Engineer: The site on this alphaproteobacterial flavin reductase (NADH) mixes greasy side chains, charged groups and exposed backbone, so a binder must cover the nonpolar parts while replacing the hydrogen bonds it takes from water.

The target sequence is: MAEGGPTLSSPLQTGFRSAMRRLSSAVGVVTAHSPQGAVGMAATSITSLTMDPPTLLLCVNRSNSFHARMAQDELFAVNLLSDHQRDISIAFGGAMRHEDRFTVGRWGEDDHGLPWLEEAQANLTCRVAKLVPYGTHTVVIAGIEAVRVAETISPLIYQDGSYL

The starting nanobody, numbered sequentially along its chain, is: QVQLVESGGGMVQPGGSLRLSCAASGFTFSDYAMSWVRRAPGKGPEWVSTINKNGSKISYADSVKGRFTISRDNAKNTLYLQMNSLKPEDTALYYCATEEDKGSELEVHWGQGTQVTVSS

Here is the predicted structure of the unmutated complex.
């Protein structure tokens, strides 16, 4: 058994992972512009924060190259995936280099030219309102400027280390 | 750290069979669902099959259902894909993969892949 040292992250990290595996998470792809073209990453931390005004948050690892797009007043999109879009999640989860990810799936744009995934459950155009760094991640709080939703609710869900 | 090494690919005629293996190390294999994903020339990843951590839940893409069988041996930290009735459209680089939820983002870990070529 571990003794006397600072919090040994392995046993606690293992327990925490087990606890979080019980939660279902909708899978999204967050997208933005960069000087080199469109960029994006797969995310499971997308959370409604408040309705007044409509605001969400998400958490972005500072080591992910997408993090460079998260600055005050910058635009990005949240694309909540449909249950048939597992291949999109895989591509944006790191299976492809950033410049190649948008060859998977069909992509339209919002009024600002931000990539919006076609057939997604929802597309939201977001503007960064506040950034809160914490450890390895930054919490990004963003106001909602545009929304599209699919007619039928059939989301891609991640739970217990797998897609449902 | 996470290391996935695929093997068993090769050249085969249509209708033939191959068995792919994936040796896993650097993580607790029996705690993770595992997938096979393939990438045909000039195309993005296509999901093939997933098996949950204890093998009780298995799913396949429609394009391979009835022809491919995924399995795992947790004692050997090894994932398998038995591929039967192979077609030219099965030609691809085949990867084993696992997804990790890092608390906020979903990250896919991959091997280097093993090439399967089906040609007459």
């Amino acid at each position: 058994m571990a003794e006397g040292g600072p919090t040994l992250s392995s046993p606690l990290q293992t327990g925490f992972r087990s606890a979080m595996r019980r939660l279902s998470s909708a899978v999204g792809v967050v997208t933005a512009h960069s000087p080199q073209g469109a960029v994006g990453m797969a995310a499971t931390s997308i959370t409604s924060l408040t309705m007044d005004p409509p605001t969400l948050l998400l958490c972005v690892n500072r080591s992910n190259s997408f993090h460079a797009r998260m600055a005050q007043d910058e635009l990005f999109a949240v694309n909540l995936l449909s249950d048939h879009q597992r291949d999109i999640s895989i591509a944006f989860g790191g299976a492809m280099r950033h410049e190649d990810r948008f060859t998977v799936g069909r992509w339209g744009e919002d009024d600002h030219g931000l990539p919006w995934l076609e057939e997604a459950q929802a597309n939201l155009t977001c503007r960064v309102a506040k950034l809160v760094p914490y450890g390895t991640h930054t919490v990004v709080i963003a106001g909602i400027e545009a929304v599209r939703v699919a007619e039928t609710i059939s989301p891609l869900i991640y739970q217990d280390g797998s897609y449902l | 750290q996470v290391q996935l090494v695929e093997s068993g690919g090769g050249m085969v005629q249509p209708g033939g069979s191959l068995r792919l293996s994936c040796a896993a190390s650097g993580f607790t294999f029996s705690d993770y669902a595992m997938s096979w994903v393939r990438r045909a020339p000039g195309k993005g990843p296509e999901w093939v099959s997933t098996i949950n951590k204890n093998g009780s839940k298995i799913s396949y893409a429609d394009s391979v259902k009835g022809r491919f069988t995924i399995s795992r041996d947790n004692a050997k930290n090894t994932l398998y894909l038995q591929m039967n009735s192979l077609k030219p459209e099965d030609t691809a680089l085949y990867y084993c993969a696992t997804e990790e939820d890092k608390g906020s983002e979903l990250e896919v870990h991959w091997g280097q892949g093993t090439q399967v070529t089906v040609s007459s």

How do they meet?

Analyst: Every structure and binding change here is a computational prediction rather than an observation. The binder's CDR3 loop lies against target T44, S45, N61, G93, H137 and Y158. Its framework residues V37, P45, W47 and W110 gather around I90 on a target helix.

Engineer: Is A33->Q, in CDR1, beneficial, detrimental or neutral?

Analyst: Detrimental, by prediction. Alanine only grazes target G161 and S162, and with glutamine the binder has no reliable placement. There may be too little room for the longer side chain.

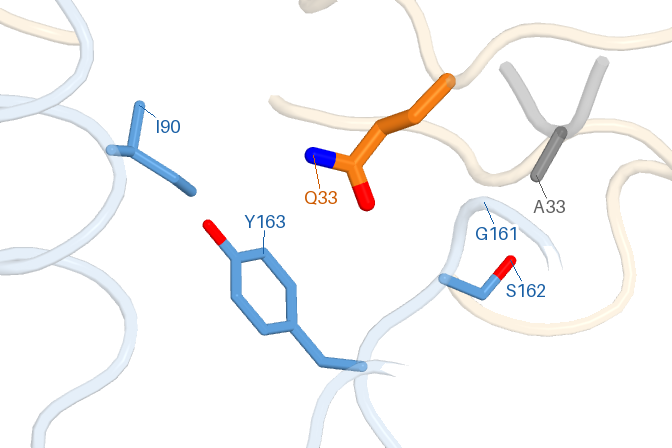
A33->Q near target I90, G161, S162 and Y163, with the old side chain gray, the new one orange and target residues blue. Here and below, any dashes link polar atoms that lie close in one sampled model; the description keeps to bonds found in a majority of the models.

Engineer: Would V108->T, in CDR3, tighten or loosen the grip?

Analyst: Tighten it, the model says, and this design becomes the current lead. Both residues form a backbone hydrogen bond with target G93, though only valine also rests against it. A hydroxyl may suit this spot beside polar backbone better than a methyl, but no new contact explains the gain.

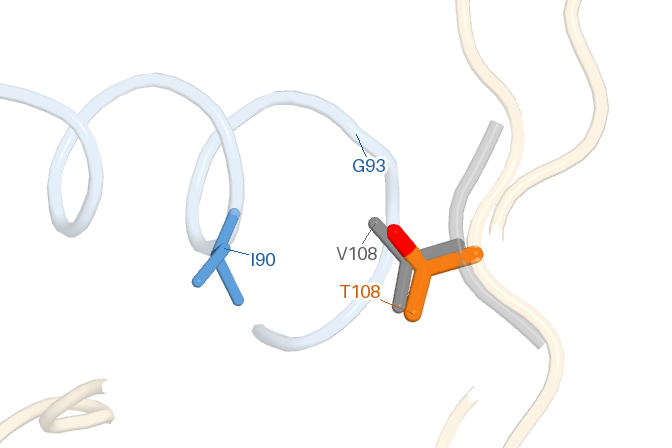
V108->T beside target I90 and G93.

Engineer: Is E107->Y, next door, expected to increase affinity?

Analyst: No change is expected, so the swap is set aside. Glutamate skims target G93, whereas tyrosine leans on target G94. Binder E105 meanwhile loses its hydrogen bond to target N61.

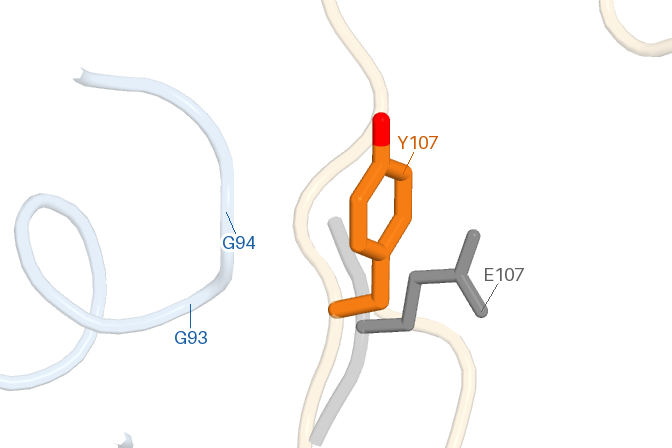
E107->Y beside target G93 and G94.

Engineer: Will the target be bound less tightly after E105->F, in CDR3?

Analyst: Yes, far less tightly, as modelled. Glutamate hydrogen bonds to target N61 and H137, and the phenylalanine design finds no dependable fit. The ring cannot make those bonds and may be too bulky.

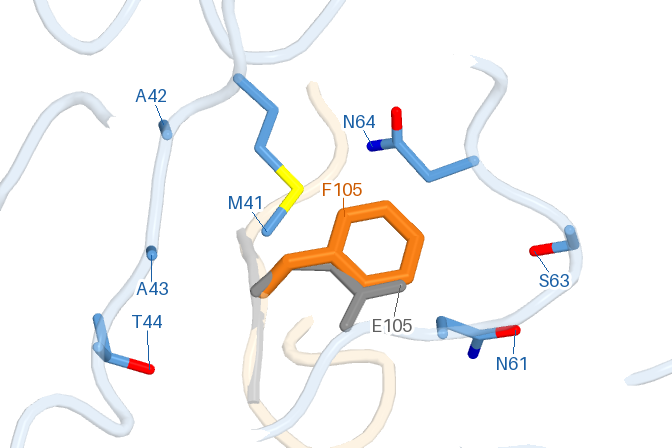
E105->F among target M41, T44, N61 and N64.

Engineer: If the E105->S variant were made, would it lose grip?

Analyst: Yes, its grip is predicted to loosen. The bonds to target N61 and H137 give way to glancing contact with target M41 through T44. Serine is polar but probably too short to reach glutamate's partners.

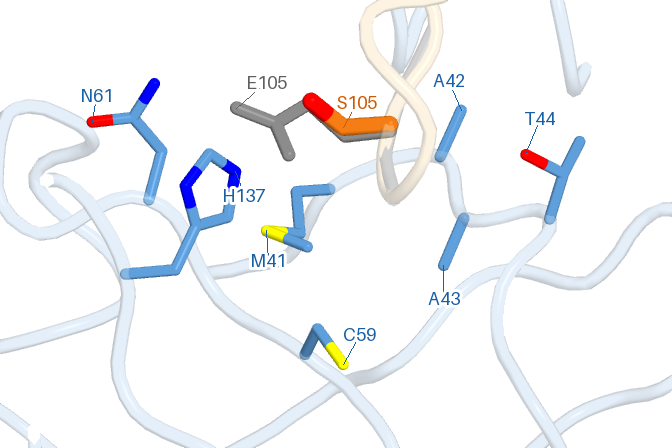
E105->S among target M41, T44, N61 and H137.

Engineer: Does L106->F, in CDR3, strengthen binding?

Analyst: No, computed binding gets weaker. Leucine nestles against target T44, Y158 and Y163. Phenylalanine loses the last of these, and binder T50 loses its hydrogen bond to target R86. A branched aliphatic chain seems to fit better than a flat ring.

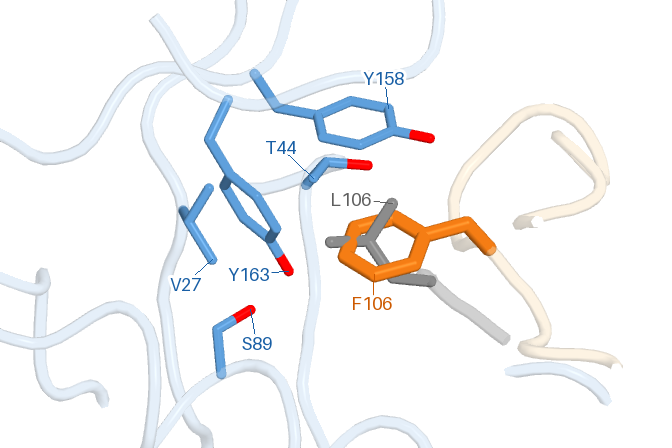
L106->F among target V27, T44, Y158 and Y163.

Engineer: Which label suits K102->S, in CDR3: beneficial, detrimental or neutral?

Analyst: Neutral, in the prediction, so lysine stays. Either residue merely brushes target H137. Binder E105 shifts its bond with target N61 to that residue's backbone. Binder T50 also lets go of target R86, which suggests that bond matters little.

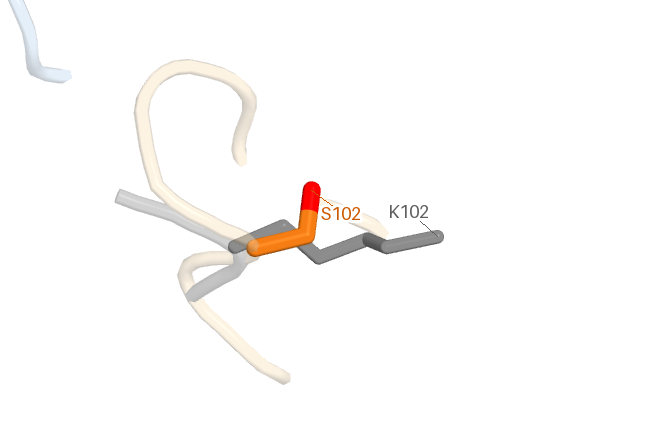
K102->S, with no target residue near enough to draw.

Engineer: Would E99->K with S104->W, both in CDR3, tighten or loosen the grip?

Analyst: Loosen it, the model predicts. Lysine keeps glutamate's packing against target Y158 and Y163. Tryptophan reaches target M20 but gives up serine's hydrogen bonds to target S45 and H137. Among other shifts, binder D101 gains a salt bridge to target R21, and binder L106 leaves target Y163. Crowding is plausible, but neither swap can be blamed alone.

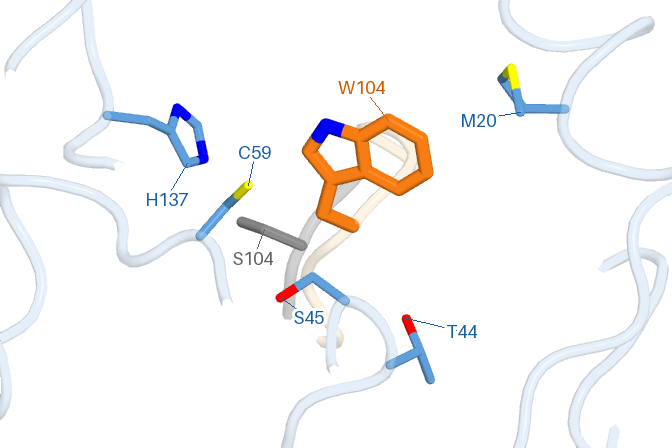
S104->W among target M20, T44, S45, C59 and H137.

Engineer: Is L106->Y expected to increase affinity?

Analyst: No, a large decrease is expected. Leucine's seat against target T44, Y158 and Y163 gives way to no trustworthy arrangement. Both aromatic swaps fare worse than leucine, and tyrosine may add the cost of burying a hydroxyl.

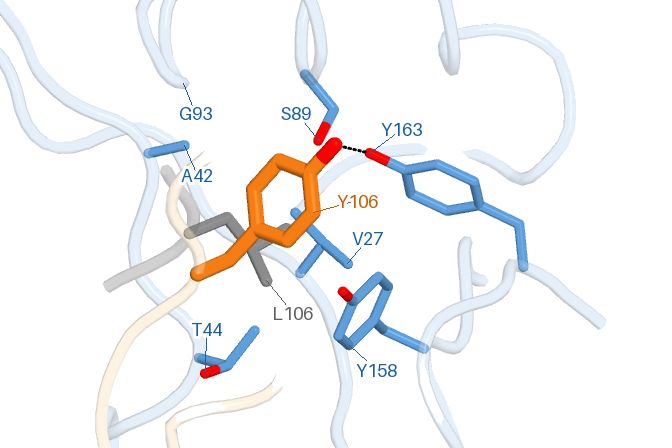
L106->Y among target V27, T44, Y158 and Y163.

Engineer: Will the target be held less tightly after D101->S with E107->P, both in CDR3?

Analyst: Yes, much less tightly, by prediction. In the current lead, aspartate lies against target Y158 and glutamate grazes target G93. The new design cannot be placed with confidence. Proline may distort the loop, or aspartate may be needed, and the pair leaves that open.

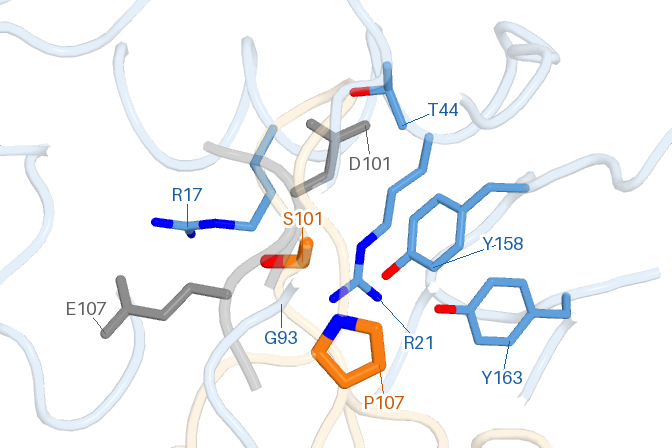
D101->S and E107->P laid onto the earlier design's pose, near target R21, T44, G93 and Y158.

Engineer: Would a design with F27->Y, in CDR1, lose grip?

Analyst: No, its modelled grip stays about the same, and phenylalanine is retained. It touches target P6, while tyrosine makes no lasting contact, so that touch appears dispensable.

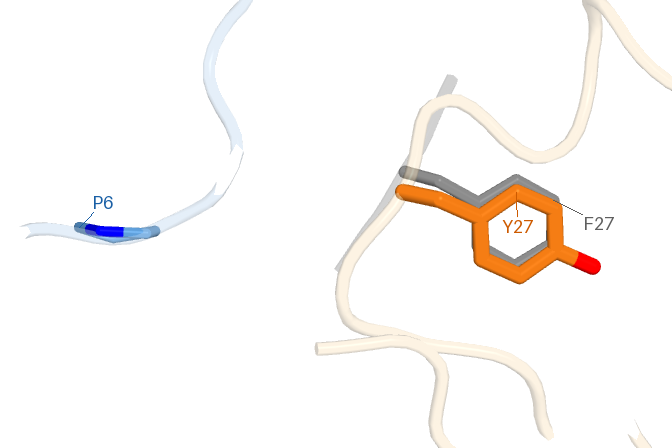
F27->Y near target P6.

Engineer: Does F27->I with S104->T strengthen binding?

Analyst: No, predicted binding weakens. Isoleucine drops the contact with target P6. Threonine keeps serine's hydrogen bonds and adds packing against target S45 and H137. Since losing target P6 costs little with tyrosine, threonine's extra methyl may strain the loop, though this design does not isolate it.

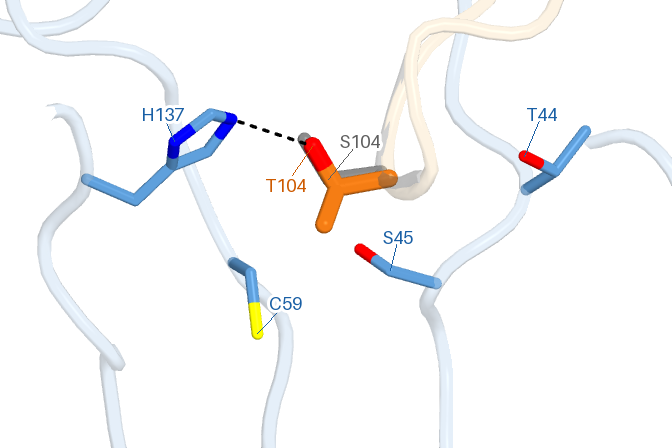
S104->T among target T44, S45, C59 and H137.

Engineer: Is E105->K beneficial, detrimental or neutral?

Analyst: Strongly detrimental, as computed. Glutamate bonds to target N61 and H137, while lysine leaves the binder without a credible position. Its side chain is positive and cannot accept hydrogen bonds, which may make it a poor partner here.

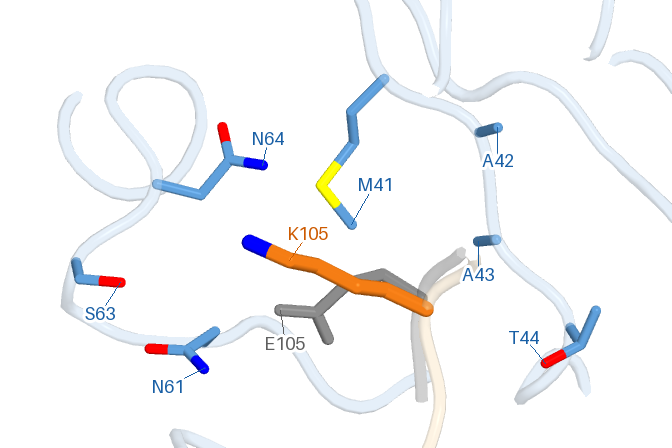
E105->K among target M41, T44, N61 and N64.

Engineer: Would S104->G tighten or loosen the grip?

Analyst: Tighten it greatly, by prediction, so it joins T108 in the current lead. Glycine keeps the backbone bond to target T44 but sheds serine's contacts with target S45, C59 and H137. The backbones of binder K102 and G103 now hydrogen bond to target H137. Binder E105 settles against target M41 and loses its bond to target N61, and binder T50 releases target R86. Glycine's small size and flexibility probably let the loop seat better, consistent with the poorer designs carrying threonine or tryptophan.

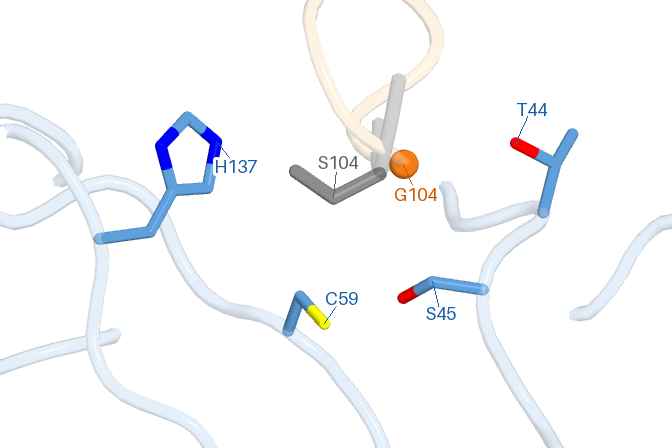
S104->G among target T44, S45, C59 and H137.

Engineer: Is E105->Q with E107->Y expected to increase affinity?

Analyst: Yes, an increase is expected, and both swaps enter the current lead. Binder E105, by now, touches target M41 and bonds to target N64. Glutamine instead fits against target M41, V60 and N61 and hydrogen bonds to the backbone of target C59 and N61. Position 107 goes from skimming target G93 to bonding with target N64, and binder G104 gains a backbone bond to target S45.

An amide can donate hydrogen bonds as well as accept them, which may suit that exposed backbone. Tyrosine alone is neutral in an earlier design, but the loop has since changed, so the credit stays with the pair.

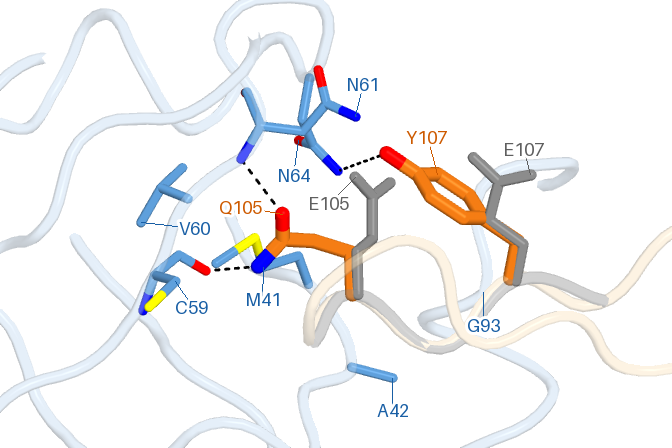
E105->Q and E107->Y among target M41, C59, V60, N61, N64 and G93.

Engineer: Will the target be bound less tightly after Y32->W, in CDR1, with T108->S?

Analyst: Yes, far less tightly, in the model. Tyrosine hardly reaches target R17 and R21, while tryptophan presses on target P6 and R17. Serine keeps the backbone bond to target G93. Yet binder P45, E99 and L106 lose packing against target V104, Y158 and A42, respectively. Either swap might shift the binder's seating.

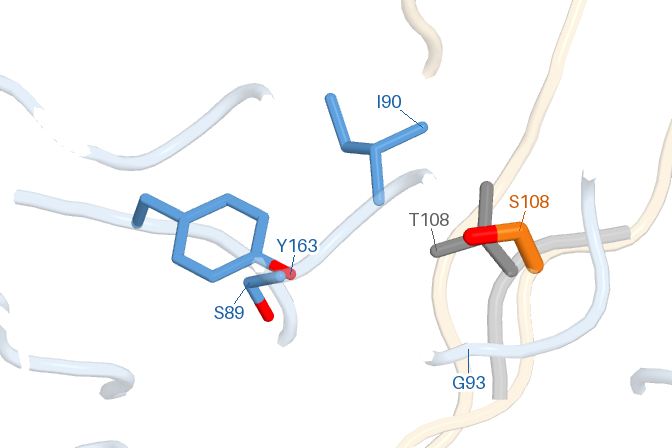
T108->S among target S89, I90, G93 and Y163.

Engineer: If S30->I were made in CDR1, would the binder lose grip?

Analyst: No, its predicted grip is about the same, and serine stays. Neither residue holds a stable contact with the target.

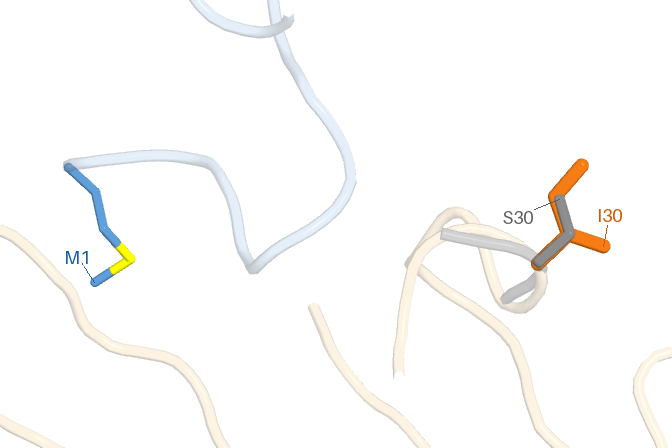
S30->I near target M1.

Engineer: Does S30->G strengthen binding?

Analyst: No, computed binding stays about level, and the current lead stands. Like serine, glycine has no persistent target contact, so this position seems to contribute little.

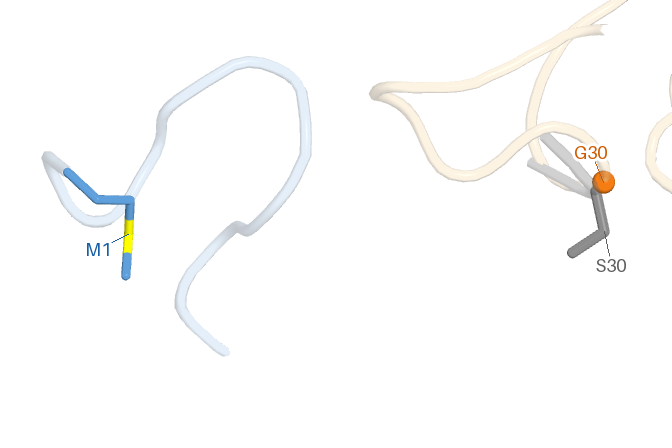
S30->G near target M1.

Engineer: Which design is best overall?

Analyst: The one carrying S104->G, E105->Q, E107->Y and V108->T. It is predicted to bind far better than the start, with a confidently modelled interface.

Its sequence is: QVQLVESGGGMVQPGGSLRLSCAASGFTFSDYAMSWVRRAPGKGPEWVSTINKNGSKISYADSVKGRFTISRDNAKNTLYLQMNSLKPEDTALYYCATEEDKGGQLYTHWGQGTQVTVSS

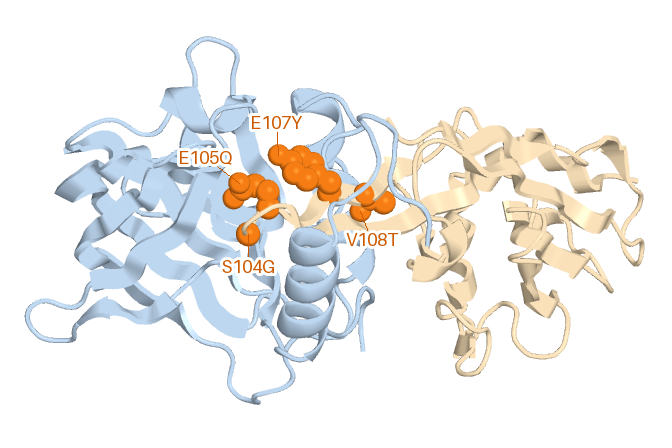
The whole final complex, with the target pale blue, the binder pale orange and side chains that differ from the start as orange spheres.

Engineer: What does this target want from a binder?

Analyst: The predictions favor a CDR3 whose backbone hydrogen bonds to target A42, T44, S45, G93 and H137, supported by nonpolar framework residues V37, P45, W47 and W110 along the helix bearing target I90. In the binder's loop they favor glycine at 104, leucine at 106 against target Y158 and Y163, and threonine at 108. Glutamine at 105, paired with tyrosine at 107, supplies bonds to target C59, N61 and N64.

They disfavor glutamine at binder position 33, aromatic rings at 106, and short, aromatic or positive side chains at 105. Extra bulk at 104, proline at 107, and tryptophan at 32 with serine at 108 are also suspect, though that evidence comes only from paired swaps. The single swaps at 27, 30 and 102 make little predicted difference.